Engineer: The target is a heavy-metal-associated domain-containing protein from Bacteroidota.

Target sequence: MDDSNFDHILVFKTNINTKDDVKKVGATLGSQREIVQWNVDLYDVDRVLRIVSYDIKHQQIIDLLQGMGYACSELK

Starting nanobody, numbered sequentially along the chain: QLQLVESGGGLVQAGGSLRLSCTASGSLDIIGWFRQGPGKEREFVAVIIGNSVFTYYVDSVKGRFTISRDNAKNTLYLQMNSLKSEDTAVYYCAAKKSLSSKEQYWGKGTRVTVSS

Structure prediction before any mutation:
């Protein structure tokens, strides 16, 4: 783990659309010990999900959201 | 080429406050602060992303430090309150132009010394 970078910040494009969607996703994200902080920006056209984690990889988050029925891809 | 210039460092008594500034020569997706204390490796302090909707702080500074930005001035701030001796470090501004970029840009640093 390299402390001199932003690699602990993961950002995704999603189709999370409503506050109820955020609540559902948040319950799942909040159960993950490795997720330190997260938010969803419903005002962004990409419905951006931001995650702080030192241990989780982009694909793990993508798989989690897709398993819940949400689109999710790495924001580039 | 992106340039980052820090200012505002100095000597302050424990319990005191300082405000650091970092001026960028262009727009940035992600920008934040790192610090390097005497004999230590450089460590993450705080980050701000986009239009200030998302901020994150290392636990040791939560509640005492506030990161903010003024996009009109391309300037990043770190308000440091309730300073402790362990906050003594050279503070560096760092940024990436885009979230997917591997290139990370650094300022020259500004020294903060907290005396007891």
């Amino acid at each position: 783990m390299d402390d001199s970078n932003f690699d602990h910040i993961l950002v995704f494009k999603t189709n999370i659309n409503t506050k109820d969607d955020v609540k559902k996703v948040g319950a799942t994200l909040g159960s993950q010990r490795e997720i330190v902080q997260w938010n969803v920006d419903l005002y962004d056209v990409d419905r951006v999900l931001r995650i702080v984690s030192y241990d989780i990889k982009h694909q793990q988050i993508i798989d989690l959201l897709q398993g819940m029925g949400y689109a999710c891809s790495e924001l580039k | 080429q992106l340039q980052l210039v820090e200012s505002g460092g100095g000597l302050v008594q424990a319990g005191g406050s300082l405000r650091l500034s970092c001026t960028a020569s262009g727009s940035l997706d992600i920008i934040g602060w790192f610090r390097q204390g005497p004999g230590k490796e450089r460590e993450f302090v705080a980050v701000i992303i986009g239009n200030s909707v998302f901020t994150y702080y290392v636990d040791s500074v939560k509640g005492r430090f506030t990161i903010s930005r003024d996009n009109a001035k391309n300037t990043l701030y770190l308000q440091m309150n309730s300073l402790k001796s362990e906050d003594t470090a050279v503070y560096y501004c760092a940024a990436k132009k885009s979230l997917s970029s591997k290139e990370q840009y650094w300022g020259k640093g500004t020294r903060v010394t907290v005396s007891s």

Analyst: Every structure and outcome here is a computed prediction, with no laboratory measurement behind it.

Engineer: What does S98Y do in the binder's CDR3 loop?

Analyst: It is predicted to boost binding and enters the parent sequence. Neither side chain holds a steady target contact, so the benefit may be indirect: neighbouring binder L99 now rests against target L75.

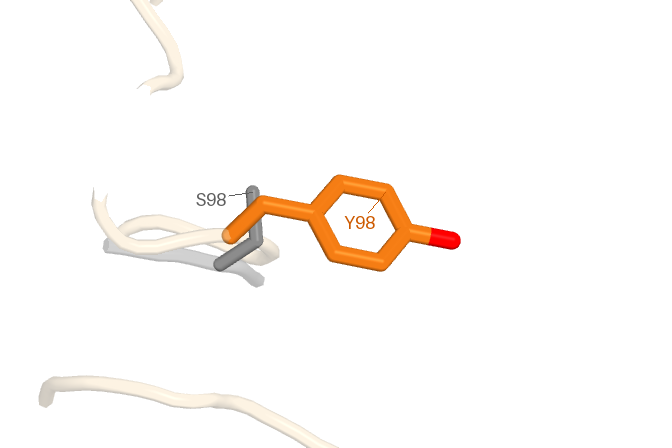
Binder mutation S98Y, with the old side chain gray and the new one orange; target residues, blue elsewhere, are too distant to draw. Throughout, dashed lines are the polar contacts of just the one model drawn; the text goes by what most predictions agree on, which may be fewer bonds.

Engineer: What about I49Y in CDR2 with S100E in CDR3?

Analyst: The modelled interaction gets weaker, so both are dropped. Binder position 49 keeps target R50 and adds V11, while position 100 stays against target K76. However, binder F54 loses target Q37, suggesting that added bulk disturbs nearby packing.

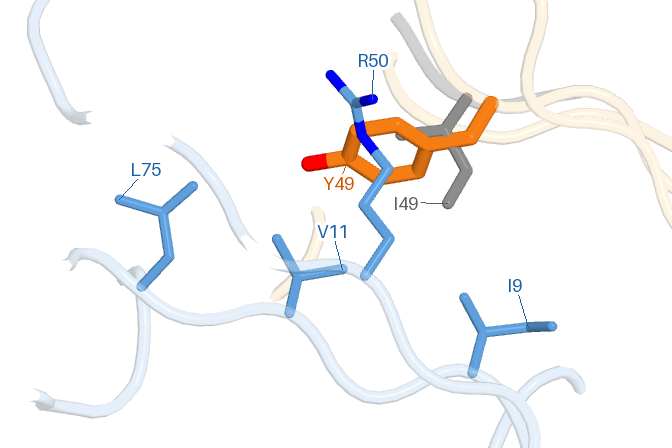
I49Y beside target I9, V11, R50 and L75.

Engineer: And K96R with L99S, both in CDR3?

Analyst: This variant is expected to be a stronger binder, and both mutations carry forward. Binder R96 keeps lysine's packing against target F6 and adds a hydrogen bond to its backbone. S99 gives up target V11 and L75, but binder Y98 takes over that hydrophobic patch. Either change could account for the gain.

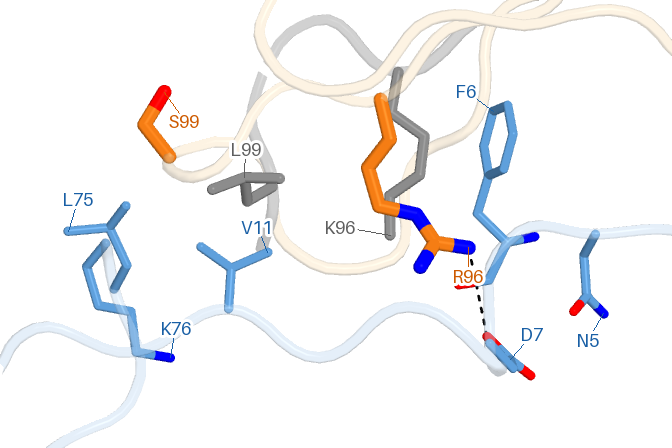
K96R and L99S with target F6, D7, V11, L75 and K76.

Engineer: How do G32L, just after CDR1, and S52T in CDR2 fare?

Analyst: They are predicted to diminish binding sharply. The hydrogen bond from binder S52 to target R50 disappears, while L32, like glycine, only grazes target F6. The binder shifts, and its F44 loses a backbone hydrogen bond with target D3. Neither mutation is kept.

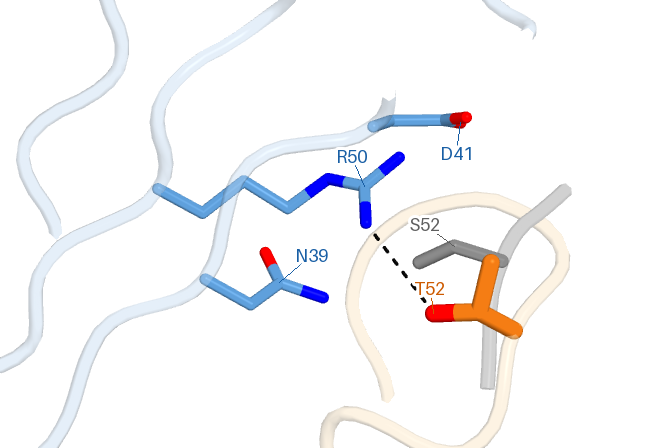
S52T near target N39, D41 and R50.

Engineer: What about Y56H, just past CDR2, with R96I and S99D?

Analyst: The variant is far less likely to bind, by the model. Binder H56 hydrogen-bonds to target Q37 but loses tyrosine's contacts with H8 and V36, and the I96 side chain cannot bond to target F6's backbone. Binder position 99 remains peripheral. New salt bridges elsewhere apparently cannot compensate, and the parent sequence stands.

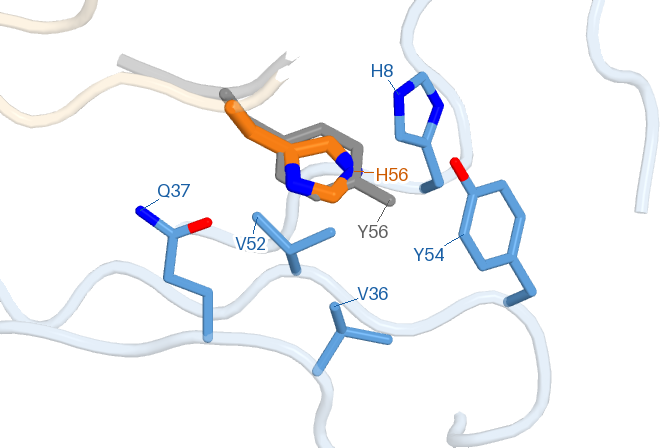
Y56H among target H8, V36, Q37 and V52.

Engineer: And I31F, F54Y and Y56N together?

Analyst: They are predicted to be strongly deleterious and are discarded. In the parent sequence, binder I31 skims target F6, while F54 and Y56 cover the target's strands around V52. The variant cannot be placed reliably, so its contacts offer no explanation.

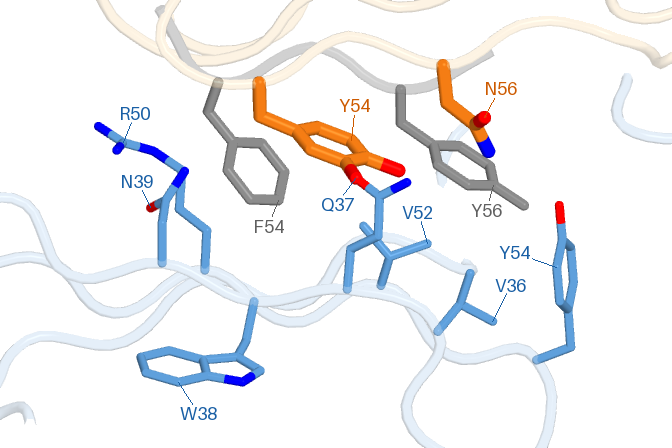
F54Y and Y56N with target V36, Q37, W38, N39, R50 and V52.

Engineer: What happens with framework mutations V47Y and Y56A, plus A94R at the base of CDR3?

Analyst: The modelled interaction gets much weaker, so none stays. Binder Y47 adds target H8 and R94 bonds to target S4 and N5, but A56 loses all of tyrosine's steady contacts. The binder also shifts, losing its backbone pairing with target D3, perhaps from crowding around target F6.

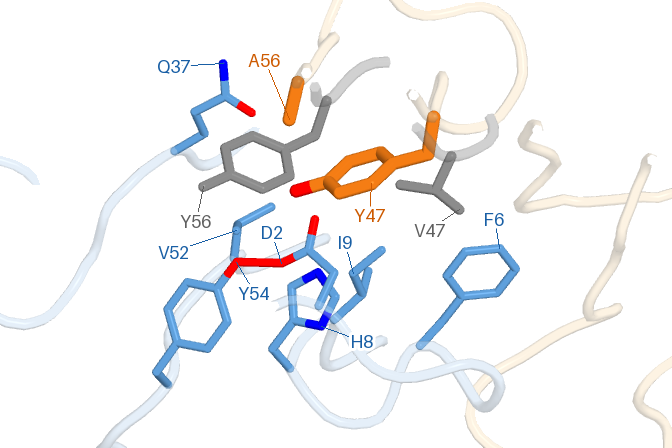
V47Y and Y56A near target F6, H8, I9 and V52.

Engineer: How about I49V with K102R in CDR3?

Analyst: The pair is predicted to be beneficial and joins the parent sequence. Binder V49 releases target I9 but keeps R50. Where lysine had no steady partner, binder R102 forms a salt bridge with target E74 and a hydrogen bond to H58. Arginine's reach plausibly helps, though the two mutations are not separated.

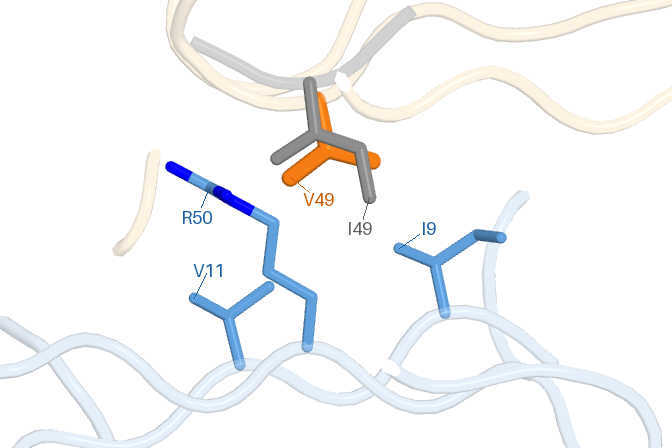
I49V beside target I9, V11 and R50.

Engineer: What does V49W do alone?

Analyst: It is expected to give a much weaker binder, so valine stays. Tryptophan touches target I9 as well as R50, but binder I30 and V47 both lose I9. The large ring seems to gain its contact at its neighbours' expense.

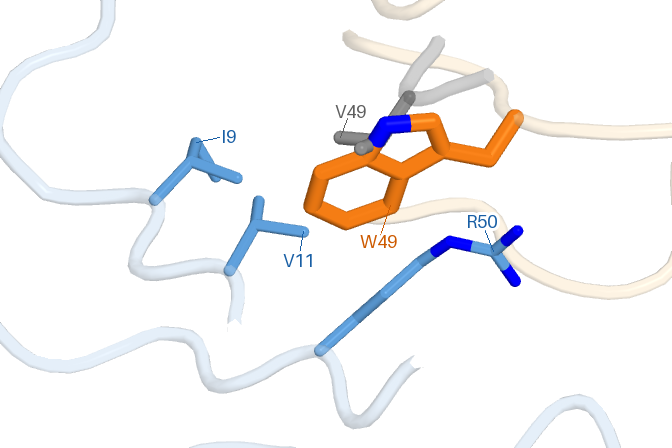
V49W with target I9, V11 and R50.

Engineer: And N51D in CDR2?

Analyst: It is predicted to be neutral and is not adopted. Binder N51 only brushes target D41 and R50. Aspartate puts a negative charge near target D41, a repulsion that solvent or nearby R50 may soften.

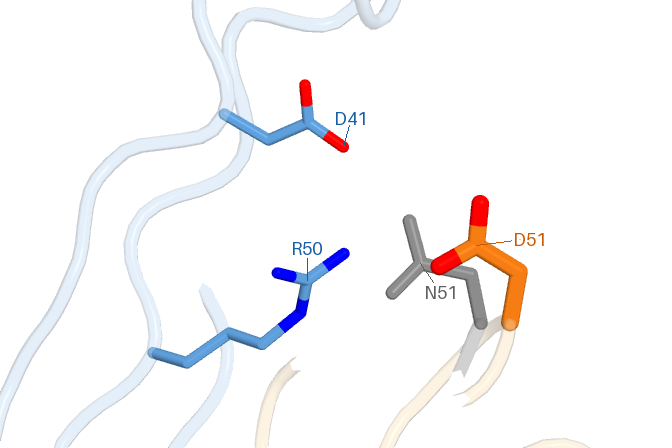
N51D near target D41 and R50.

Engineer: What about G32Y by itself?

Analyst: Predicted binding diminishes greatly, and glycine remains. Tyrosine turns a glancing contact with target F6 into packing and a backbone hydrogen bond. Yet binder I30, F34 and F44 lose contacts with target F6, S4 and D3, respectively. Glycine probably leaves room for this target loop, which also fits the G32L variant.

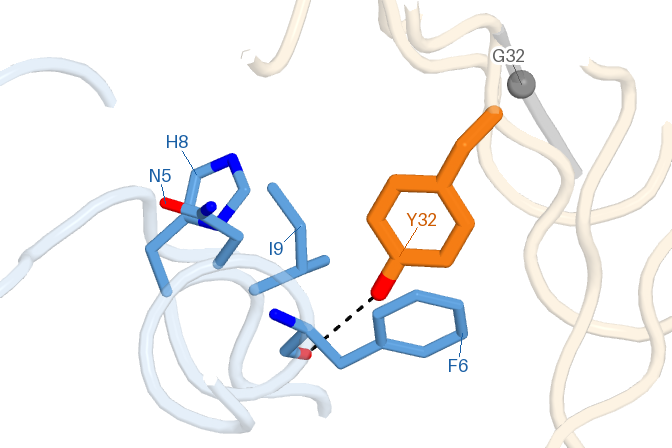
G32Y beside target N5, F6, H8 and I9.

Engineer: And Y56T alone?

Analyst: The modelled interaction gets weaker, so tyrosine stays. Threonine keeps target V52 and hydrogen-bonds to Q37, but loses H8 and V36. As with histidine, a polar bond appears a poor trade for tyrosine's broad coverage.

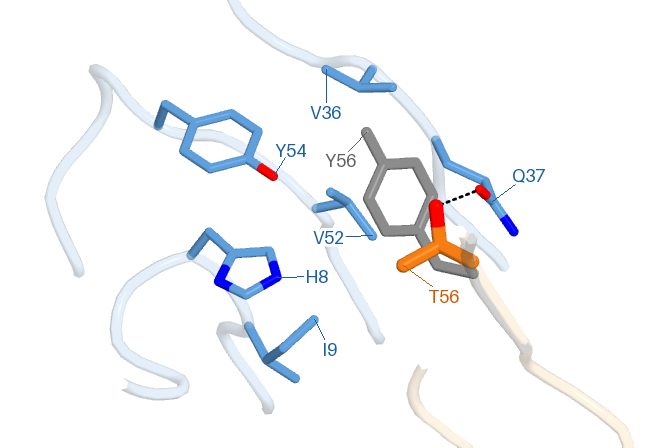
Y56T among target H8, V36, Q37 and V52.

Engineer: What comes of V49E with A94L and A95Y?

Analyst: The model makes this variant far less likely to bind, and it is dropped. Binder E49 gains a salt bridge with target R50, L94 adds target N5, and Y95 finds no steady partner. Meanwhile, binder F44 loses its backbone pairing with target D3, and F54 leaves target Q37 and W38. Those losses may outweigh the new charge pair.

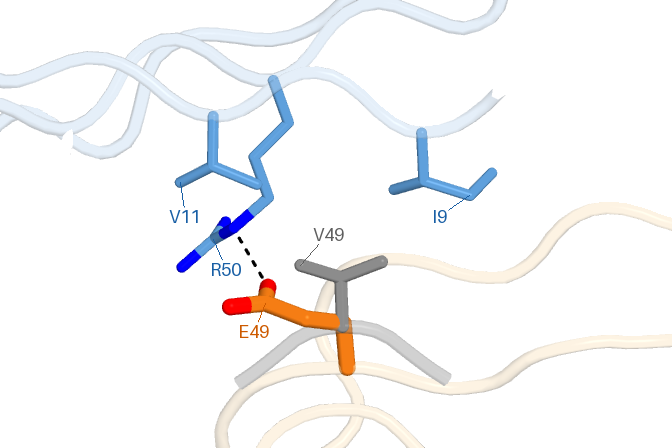
V49E beside target I9, V11 and R50.

Engineer: How about I30L in CDR1, with N51G and F54I?

Analyst: The set is predicted to be highly deleterious and is not kept. Binder L30 preserves contact with target F6 and I9, and G51 gives up only marginal contacts. I54 holds target N39 and R50 but loses Q37, W38 and V52, making the missing flat ring a likely cause.

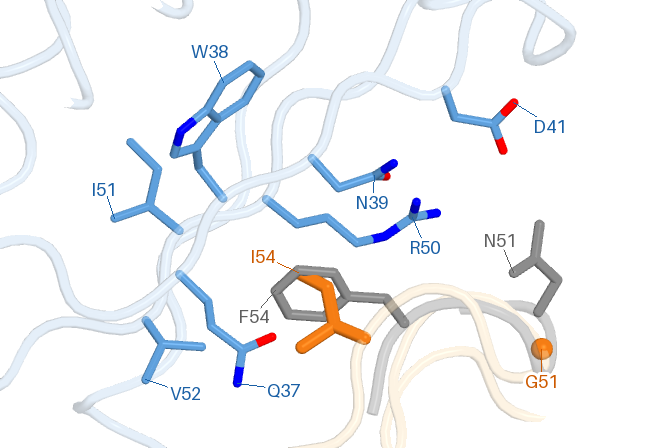
F54I and N51G with target Q37, W38, N39, D41, R50 and V52.

Engineer: And F54Q with R96D?

Analyst: A much weaker binder is expected, leaving the parent sequence unchanged. Binder Q54 merely skims the strands that phenylalanine covers. D96 still touches target F6 but forfeits the salt bridge that R96 makes with target D7 in the parent sequence. Binder R102 also loses both partners.

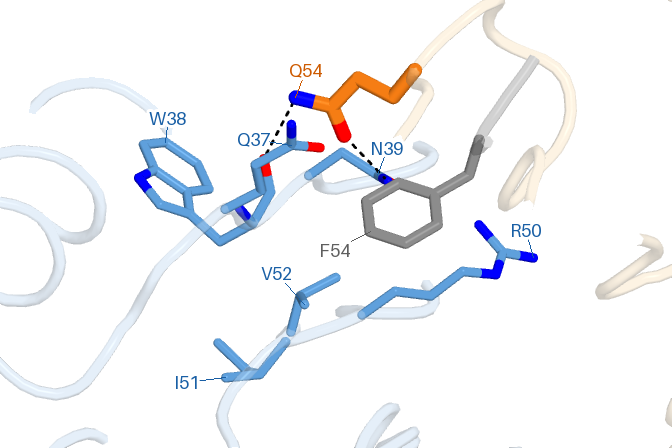
F54Q near target Q37, W38, N39, R50 and V52.

Engineer: What about V47S with R96L?

Analyst: The modelled interaction weakens greatly, so neither carries forward. Small, polar S47 loses valine's packing against target F6 and I9, and uncharged L96 cannot pair with target D7. Binder F54 also slips off target R50 and V52, despite new hydrogen bonds elsewhere.

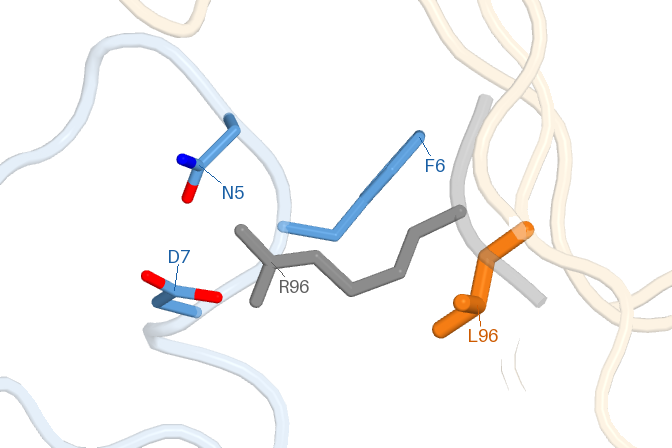
R96L beside target N5, F6 and D7.

Engineer: And R96L paired with V49Y?

Analyst: This is predicted to diminish binding severely, and both are discarded. Binder Y49 adds target Q37 and V52, while L96 trades the target D7 salt bridge for contact with I9. Binder F54 loses target Q37, as in the earlier Y49 variant, again suggesting competition for space.

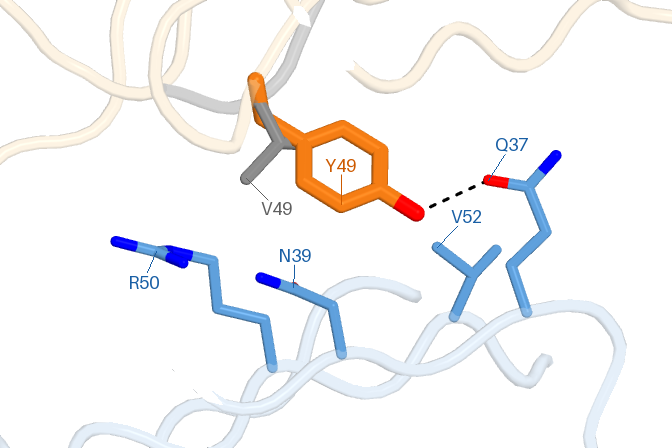
V49Y near target Q37, N39, R50 and V52, with the old binder laid onto the new pose.

Engineer: What do L28T, G50D and K97R do, one in each CDR?

Analyst: The variant is more likely to bind, by the model, and becomes the parent sequence. Unlike glycine, binder D50 lies against target R50 and forms a salt bridge with it. Binder positions 28 and 97 have no steady target contact before or after, so the charge pair is the likeliest explanation, though it is not isolated.

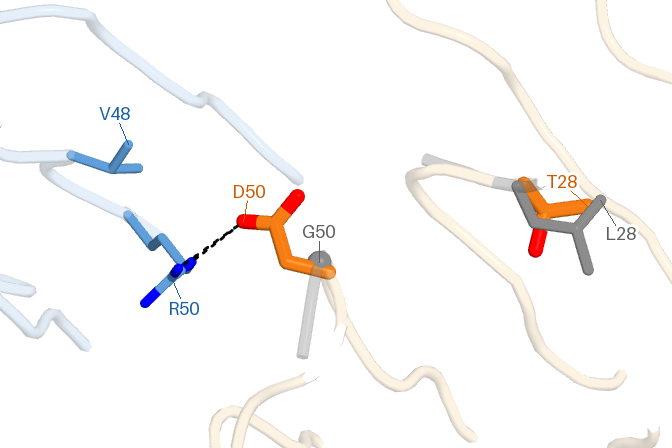
G50D and L28T with target V48 and R50.

Engineer: How about F54Y with Q104V in CDR3?

Analyst: They are predicted to be strongly deleterious, and neither is kept. Binder Y54 gains a hydrogen bond to target Q37 but loses W38. V104 loses glutamine's contact with target N5 and its bond to the F6 backbone, and binder R96 parts from target D7. Either mutation could be responsible.

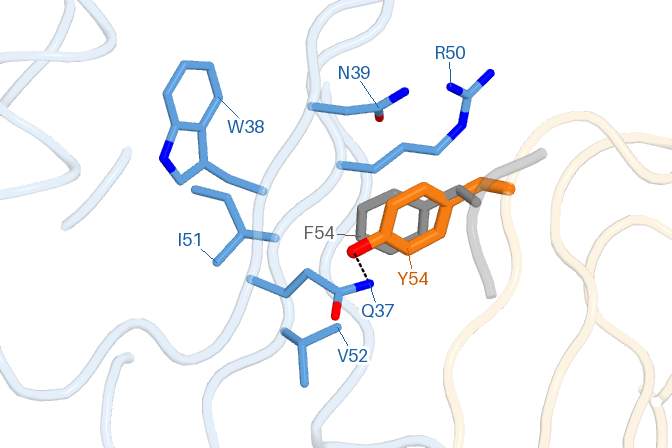
F54Y among target Q37, W38, N39, R50 and V52.

Engineer: Which design is best overall?

Analyst: The one carrying L28T, I49V, G50D, K96R, K97R, S98Y, L99S and K102R. It is expected to be a far stronger binder than the start, and its interface is confidently modelled.

Its sequence: QLQLVESGGGLVQAGGSLRLSCTASGSTDIIGWFRQGPGKEREFVAVIVDNSVFTYYVDSVKGRFTISRDNAKNTLYLQMNSLKSEDTAVYYCAARRYSSSREQYWGKGTRVTVSS

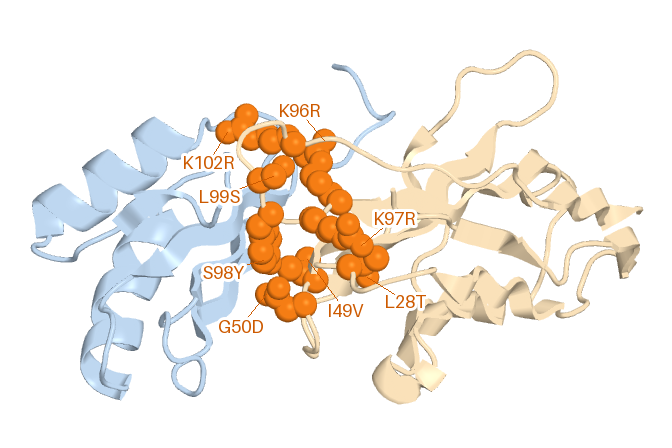
The final complex, with the target pale blue, the binder pale orange and side chains that differ from the start as orange spheres.

Engineer: What does this target want from a binder?

Analyst: The predictions favor a largely hydrophobic pocket for target F6, lined by binder I30, F34, F44, V47 and A94, with G32 leaving room. Binder F44 and Q104 hydrogen-bond to that target loop's backbone. Aromatic F54 and Y56 cover the target's strands, a compact valine suits position 49, and Y98 covers target V11, L75 and K76.

Around this core, they favor complementary charges: binder D50, R96 and R102 facing target R50, D7 and E74, respectively, although each arrives alongside other mutations. They disfavor bulk at binder positions 32 and 49 and smaller side chains at 56, and every combination replacing F54 or R96 fares much worse. Avoid gaining one contact at the cost of the packing around it.